# Mutating a minibinder against a MerR family regulator

The target is a MerR family transcriptional regulator from Paenibacillus thiaminolyticus: MDKLSIGRMAELNHTSVQTLRYYYKLGLLKPEFVDETTGYRYYSIKQCARLDLINYMKYLGMSLDNIMAWFDSEDIASIPAMLREQAALVDRKRKELEQMDKAIQVSIKNYDTYMNAPQDGQLVLQRIPACYPIGEVPKTARCLKTR

The starting design is a helical minibinder of 94 residues: MTEEERERLLERLEELSGGAITDDMKLFLRLIAAVDEAQGRELSEAEFIQKAYRFLLGVMARTPEQEEAIRRAFEAVVAKDPEAQAALRELLRR

Predicted starting complex, target first:
Amino acid sequence: MDKLSIGRMAELNHTSVQTLRYYYKLGLLKPEFVDETTGYRYYSIKQCARLDLINYMKYLGMSLDNIMAWFDSEDIASIPAMLREQAALVDRKRKELEQMDKAIQVSIKNYDTYMNAPQDGQLVLQRIPACYPIGEVPKTARCLKTR
Amino acid sequence: MTEEERERLLERLEELSGGAITDDMKLFLRLIAAVDEAQGRELSEAEFIQKAYRFLLGVMARTPEQEEAIRRAFEAVVAKDPEAQAALRELLRR
Repeated sequence: MDKLSIGRMAELNHTSVQTLRYYYKLGLLKPEFVDETTGYRYYSIKQCARLDLINYMKYLGMSLDNIMAWFDSEDIASIPAMLREQAALVDRKRKELEQMDKAIQVSIKNYDTYMNAPQDGQLVLQRIPACYPIGEVPKTARCLKTR
Repeated sequence: MTEEERERLLERLEELSGGAITDDMKLFLRLIAAVDEAQGRELSEAEFIQKAYRFLLGVMARTPEQEEAIRRAFEAVVAKDPEAQAALRELLRR
């Protein structure tokens, strides 16, 4: 009930057998049981959670080296502190993405306003050519800079 | 599952566990949900319950007493939901 073959472990956790073998080679995630008769390796349900943690940390930008250093501490009690730091980073990143989105939306609106500005009968200096490359500027051309 | 529904579930779990499910655990489960959403994966309530149970017991619980309190809280949360009960027990059959 509690033992998972490598194939089942990979299937249950939406990963590959190749990835699980690589993690075994690194010592990051090793099968908890070995059948003495067949030599087959088995994982436990608790190791599914560890695999999930590895995948989430990778998604959050932690290197495998940093993840391994965390697990090499052999102190599961330190995991809550690491998770608190990562949760704070994710929360800050979420807020940063919200600010970036707002800035993008403002920029899109400003661009749309500029492109849709009234052109018929307008007095403004629209359609003045941008600055020419050096050595090609006509005497009558002017670059209008606005703040 | 909506973010509001998730927050209510997390609050219920903490209350039912008598505080064994800590603020840090809830924060981590929010992290997991955020990553799943960013990856385009939207979990049902039963799927989230199953993942949260697996994670809290497999990674975060430190003592048998804390494990038992967490188990009781999850059993209480799913008591009136046969689908969630089945999902939780299905996890343990393999």

The site is mostly helical. The binder's second helix lies against a hydrophobic and aromatic patch that includes target Leu53, Tyr56, Tyr59, Leu60 and Leu83, while its third helix reaches target Cys48, Ala49 and Asp52. All structures here are modeled, so every effect on binding is a prediction, not a measurement.

Each trial mutates the best binder so far, called the reference, and is compared with it. Residues belong to the binder unless marked as the target's.

## Trial 1: F55Y, L91A and R94Y

Problem: Are F55Y, L91A and R94Y together deleterious to binding of the target?

Solution: No, they are predicted to be neutral. Tyr55 hydrogen-bonds to target Asp52 but leaves target Leu53, and Arg54 loses its salt bridge to that aspartate. Ala91 gives up a faint contact, while Tyr94 replaces a charge repulsion with packing on target Leu4, Leu12, Ile45 and Cys48. Gains and losses may cancel, and the starting design remains the reference.

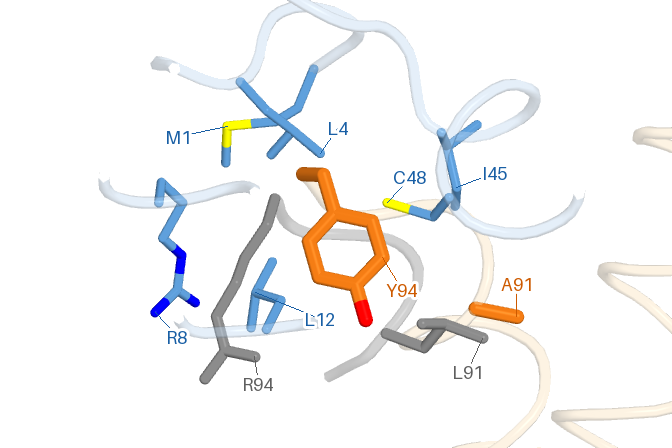
R94Y and L91A near target Arg8, Leu12 and Ile45, with old side chains gray, new ones orange and target residues blue. These views use one predicted model apiece and draw its polar contacts as dashes; the text follows the consensus of the predictions, so the two can differ.

## Trial 2: D24E, V35I and L57V

Problem: Do D24E, V35I and L57V make this binder stickier to the target?

Solution: No, it is modeled as about equally sticky, and the reference stands. Glu24 rests on target Pro80 in place of the salt bridge to target Arg84. Ile35 meets the same target residues as valine (Tyr56, Tyr59 and Leu60), and Val57 loses only a glancing contact.

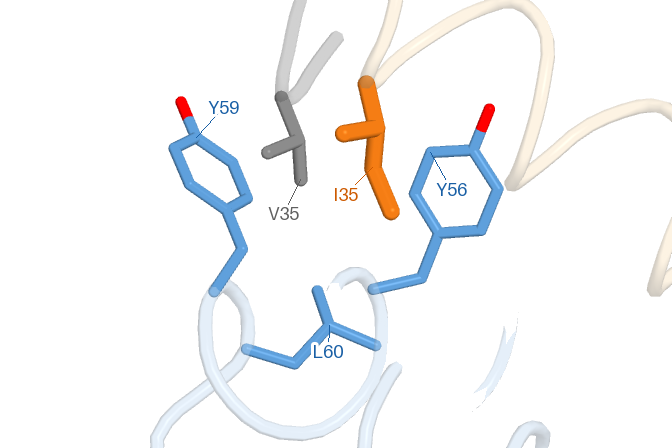
V35I beside target Tyr56, Tyr59 and Leu60.

## Trial 3: F28W, D36Y and R62Y

Problem: Would F28W, D36Y and R62Y help or hurt the interaction with the target?

Solution: Hurt, by prediction. In the reference, Phe28 lies against target Leu53 and Leu83, Asp36 hydrogen-bonds to target Tyr56, and Arg62 grazes the site from a loop. The mutant cannot be placed reliably on the target. The new rings may crowd the interface, but none can be singled out.

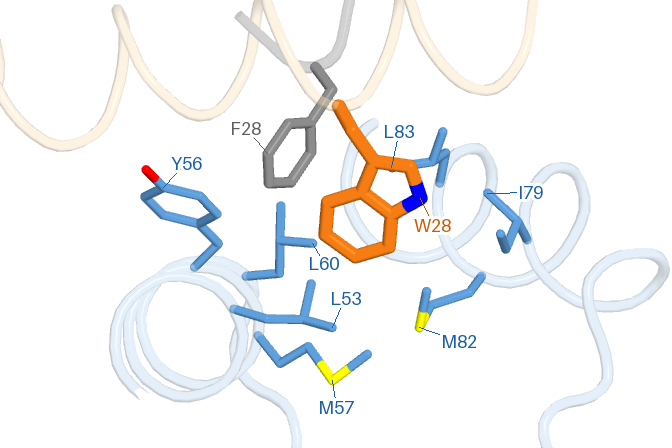
F28W among target Leu53, Tyr56, Ile79 and Leu83.

## Trial 4: D36L

Problem: Is D36L deleterious to binding of the target?

Solution: Yes, it is predicted to be deleterious. Leucine at this second-helix position cannot make aspartate's hydrogen bond to target Tyr56. That may contribute, but the model finds no dependable binding arrangement, so the cause stays uncertain.

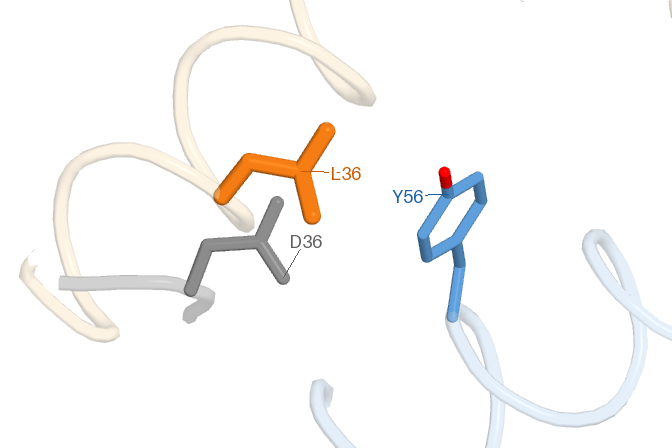
D36L next to target Tyr56.

## Trial 5: F28Y

Problem: Does F28Y make this binder stickier to the target?

Solution: No, predicted stickiness is about the same, and Phe28 stays. The tyrosine keeps target Leu83 and exchanges target Leu53 for Ile79, apparently an even hydrophobic trade. Asp36 also loses its hydrogen bond to target Tyr56, which suggests that this bond alone does not explain the previous trial.

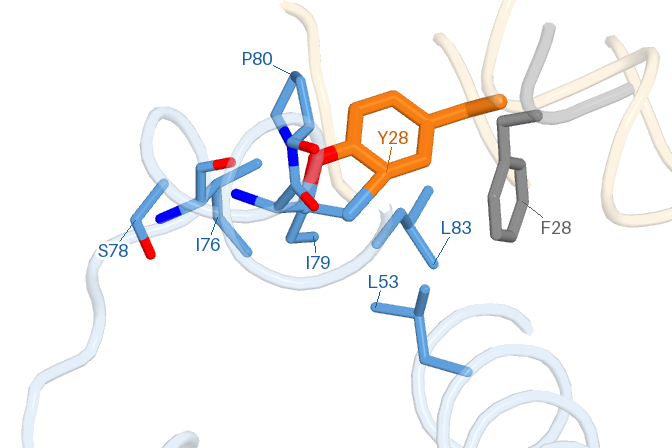
F28Y with target Leu53, Ile79 and Leu83.

## Trial 6: V35F, D36L and M60F

Problem: Would V35F, D36L and M60F help or hurt the interaction?

Solution: They are expected to hurt. Originally Val35 nestles against target Tyr56, Tyr59 and Leu60, and Met60 brushes target Pro80; the mutant has no convincing placement. Since D36L alone also unsettles this reference, little can be learned about either phenylalanine.

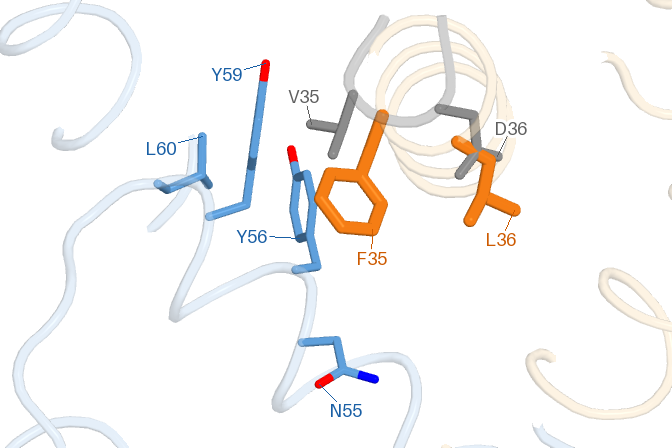
V35F and D36L beside target Tyr56, Tyr59 and Leu60.

## Trial 7: R41A

Problem: Is R41A deleterious to binding of the target?

Solution: No, it is neutral in the model and is not kept. Neither arginine nor alanine at this loop position holds a lasting contact with the target, which probably explains the indifference.

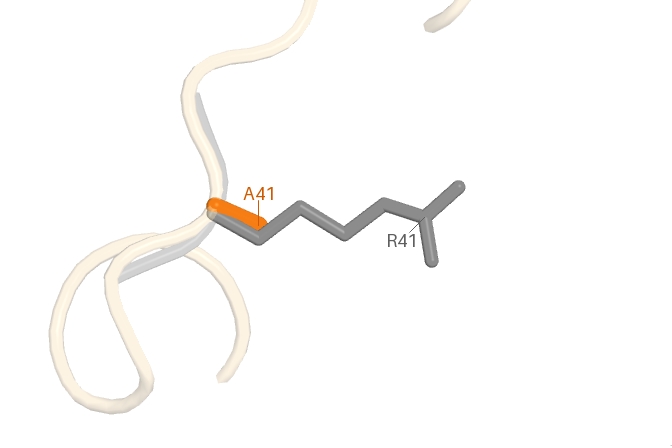
R41A, with the old binder laid onto the new pose and no target residue near enough to draw.

## Trial 8: D36F

Problem: Does D36F make this binder stickier to the target?

Solution: No, it is predicted to be less sticky. Phenylalanine could in principle stack on target Tyr56, the aspartate's partner, but no trustworthy complex emerges. A larger, greasier side chain here seems poorly tolerated as a lone change to this reference.

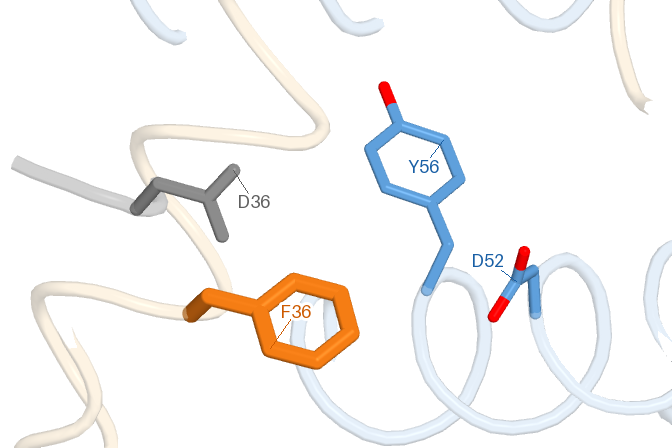
D36F near target Asp52 and Tyr56.

## Trial 9: R93Q

Problem: Would R93Q help or hurt the interaction with the target?

Solution: Neither, really, according to the prediction. This tail position has no stable target partner before or after. Elsewhere, Asp24 gains contact with target Pro80 and Arg94 no longer sits near the like charge of target Arg8, but the reference is unchanged.

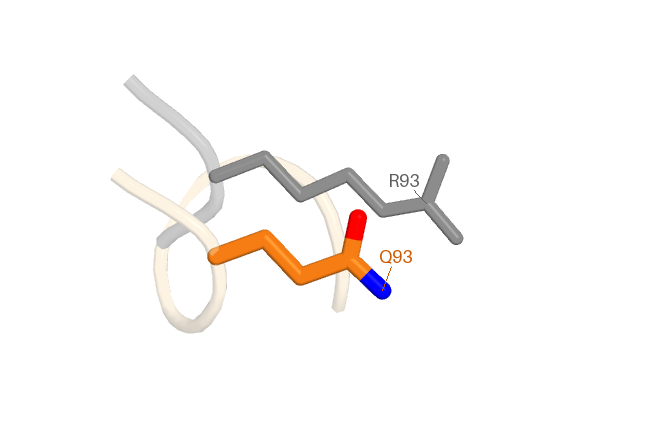
R93Q, with the old binder overlaid on the new pose and no target residue within drawing range.

## Trial 10: L27W, D36L and L92Y

Problem: Are L27W, D36L and L92Y together deleterious to binding?

Solution: No; they are predicted to be highly advantageous, and this design becomes the reference. Where Leu27 touches target Ala87, the broader Trp27 covers target Pro80 and Leu83. Tyr92 reaches target Asp2 from a previously idle position, and Leu36 leans on target Tyr56 without a hydrogen bond.

The binder also shifts. Lys51 exchanges its hydrogen bond to target Tyr56 for a salt bridge with target Asp52, and the Ala38 backbone bonds to target Tyr59. D36L alone is unfavorable, so one or both new rings probably change its setting, though their contributions cannot be separated.

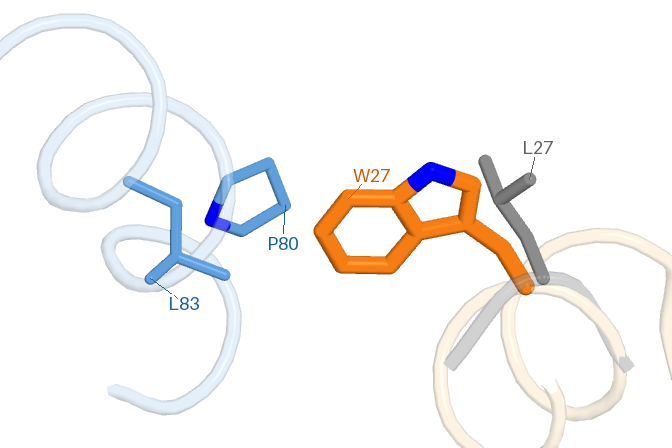
L27W beside target Pro80 and Leu83, with the old binder laid onto the new pose.

## Trial 11: L31F and R93E

Problem: Do L31F and R93E make this binder stickier to the target?

Solution: Yes, stickier in the model, and both join the reference. Leu31 reaches only target Leu83, whereas Phe31 spans target Tyr56, Leu60 and Leu83. Glu93 gives up a backbone hydrogen bond to target Arg8 and only skims that residue, but it removes a positive charge from beside it. Fuller packing, relieved repulsion or both could account for the gain.

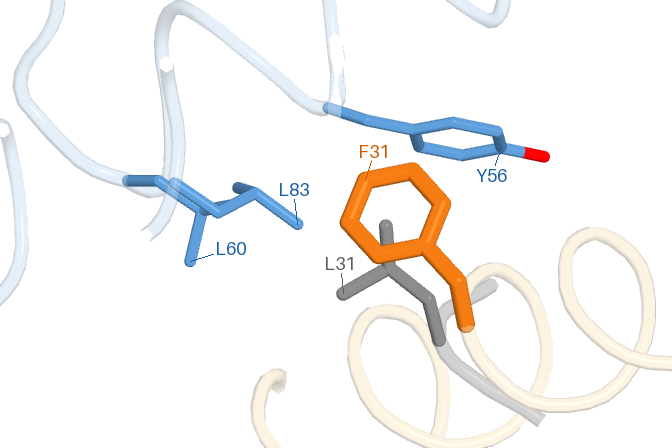
L31F among target Tyr56, Leu60 and Leu83.

## Trial 12: V35L and R54Q

Problem: Would V35L and R54Q help or hurt the interaction?

Solution: Hurt, and by a large predicted margin. Arg54 forms a salt bridge with target Asp52, hydrogen-bonds to target Asn13 and lies along target Ile45 and Cys48. The shorter, uncharged Gln54 hardly reaches the surface. Leu35 adds contact with target Tyr59, but Ala38 loses its bond to that tyrosine and Phe31 leaves target Tyr56. The missing arginine is the likelier cause, although this trial does not isolate it.

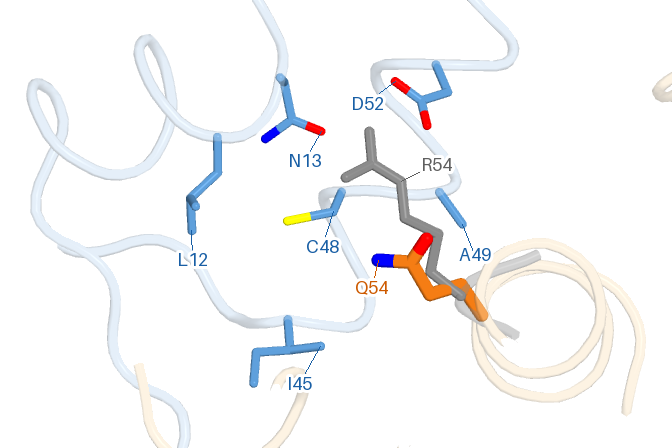
R54Q with target Asn13, Ile45, Cys48 and Asp52.

## Trial 13: K51Y

Problem: Is K51Y deleterious to binding of the target?

Solution: Yes, severely so in the prediction. Tyr51 hydrogen-bonds to target His14 at the expense of lysine's salt bridge with target Asp52. Phe31 also parts from target Tyr56, and Val35 from target Leu60. This single mutation suggests that a neutral hydrogen bond is a poor substitute for positive charge beside the aspartate.

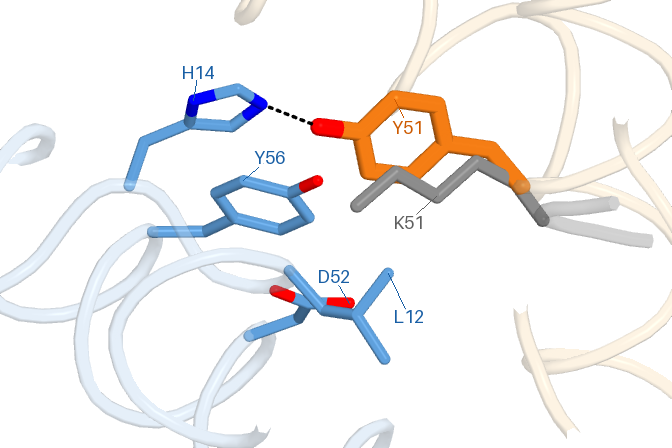
K51Y near target His14, Asp52 and Tyr56.

## Trial 14: R94N

Problem: Does R94N make this binder stickier to the target?

Solution: No, it is computed to be about equally sticky, so Arg94 stays. Its backbone hydrogen bond to target Arg8 gives way to bonds from Asn94 to the backbone of target Lys3 and Ser5. Glu93 takes over a backbone bond to target Arg8, so the tail seems to have interchangeable polar options.

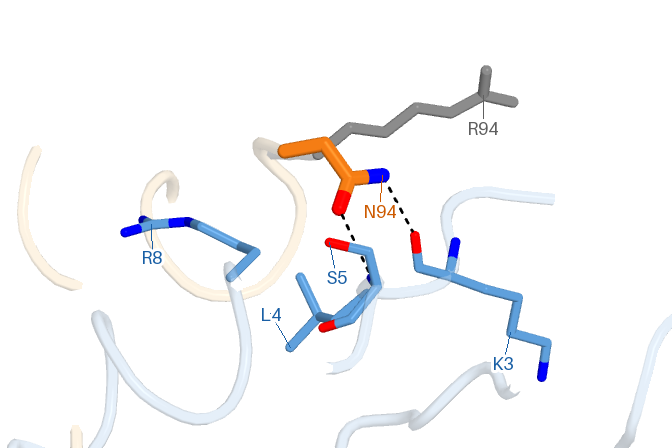
R94N beside target Lys3, Ser5 and Arg8.

## Trial 15: F55M

Problem: Would F55M help or hurt the interaction with the target?

Solution: Help, the model predicts, and Met55 enters the reference. Phe55 contacts target Leu53 and Ile76, while methionine contacts target Ala49 and Leu53. Farther off, Trp27 moves from target Pro80 and Leu83 to target Arg84 and Ala87, and Asp24 gains a salt bridge with that arginine. A flexible hydrophobic chain may let the helices settle better than a rigid ring does.

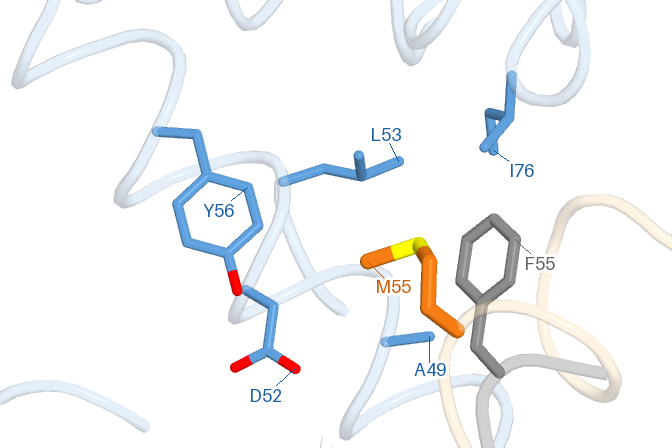
F55M among target Ala49, Leu53 and Ile76.

## Trial 16: Q50T, R54H and E90P

Problem: Are Q50T, R54H and E90P together deleterious to binding?

Solution: Yes, they are expected to be deleterious. His54 touches target Ile45 but lacks arginine's links to target Asn13, Cys48 and Asp52. Thr50 loses a marginal contact, and Pro90 meets target Ile45 instead of Leu12. Losing Arg54 is again a plausible cause, though proline may also strain the fifth helix.

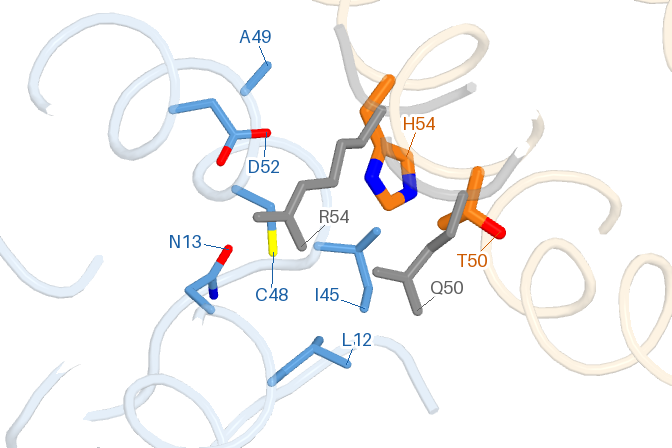
R54H and Q50T near target Leu12, Asn13, Ile45 and Asp52.

## Trial 17: E90R

Problem: Does E90R make this binder stickier to the target?

Solution: No, its predicted stickiness hardly changes, and the reference stands. Glutamate and arginine both rest against target Leu12, presumably through their carbon stems, so the sign of the charge appears to matter little here.

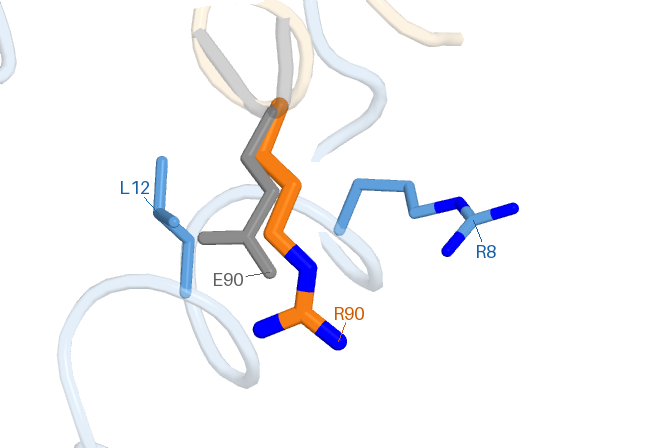
E90R beside target Arg8 and Leu12.

## The design with L27W, L31F, D36L, F55M, L92Y and R93E

The best design is that of trial 15, predicted to bind far better than the start, with a confidently modeled interface: MTEEERERLLERLEELSGGAITDDMKWFLRFIAAVLEAQGRELSEAEFIQKAYRMLLGVMARTPEQEEAIRRAFEAVVAKDPEAQAALRELYER

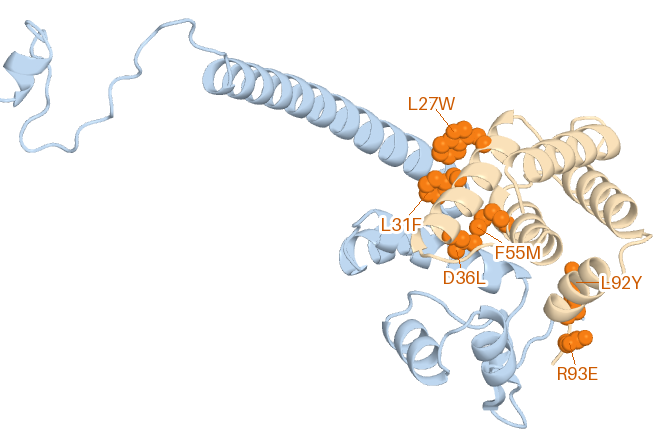
The whole final complex, with the target pale blue, the binder pale orange and side chains that differ from the start as orange spheres.

## What this target wants from a binder

The predictions favor an aromatic face on the second helix. Phe28 and Phe31 cover the patch around target Tyr56 and Leu83, flanked by Trp27 at target Arg84 and Ala87, and by the aliphatic Ile32 and Val35 at the target's tyrosines. Trp27 and Phe31 each arrive with other mutations, so their individual worth is inferred. On the third helix, flexible Met55 is preferred to phenylalanine, and Val59 extends the hydrophobic surface.

The models also favor complementary charges around this core: Lys51 and Arg54 at target Asp52, Asp24 at target Arg84, and Glu93 at target Arg8. Tyr92 adds packing at the edge, while positions 41, 90 and 94 accept the single mutations tried without benefit.

The predictions argue most strongly against giving up the positive side chains at 51 and 54. They also disfavor a hydrophobic residue at 36 as a lone change to the starting design, although leucine is accommodated there alongside Trp27 and Tyr92.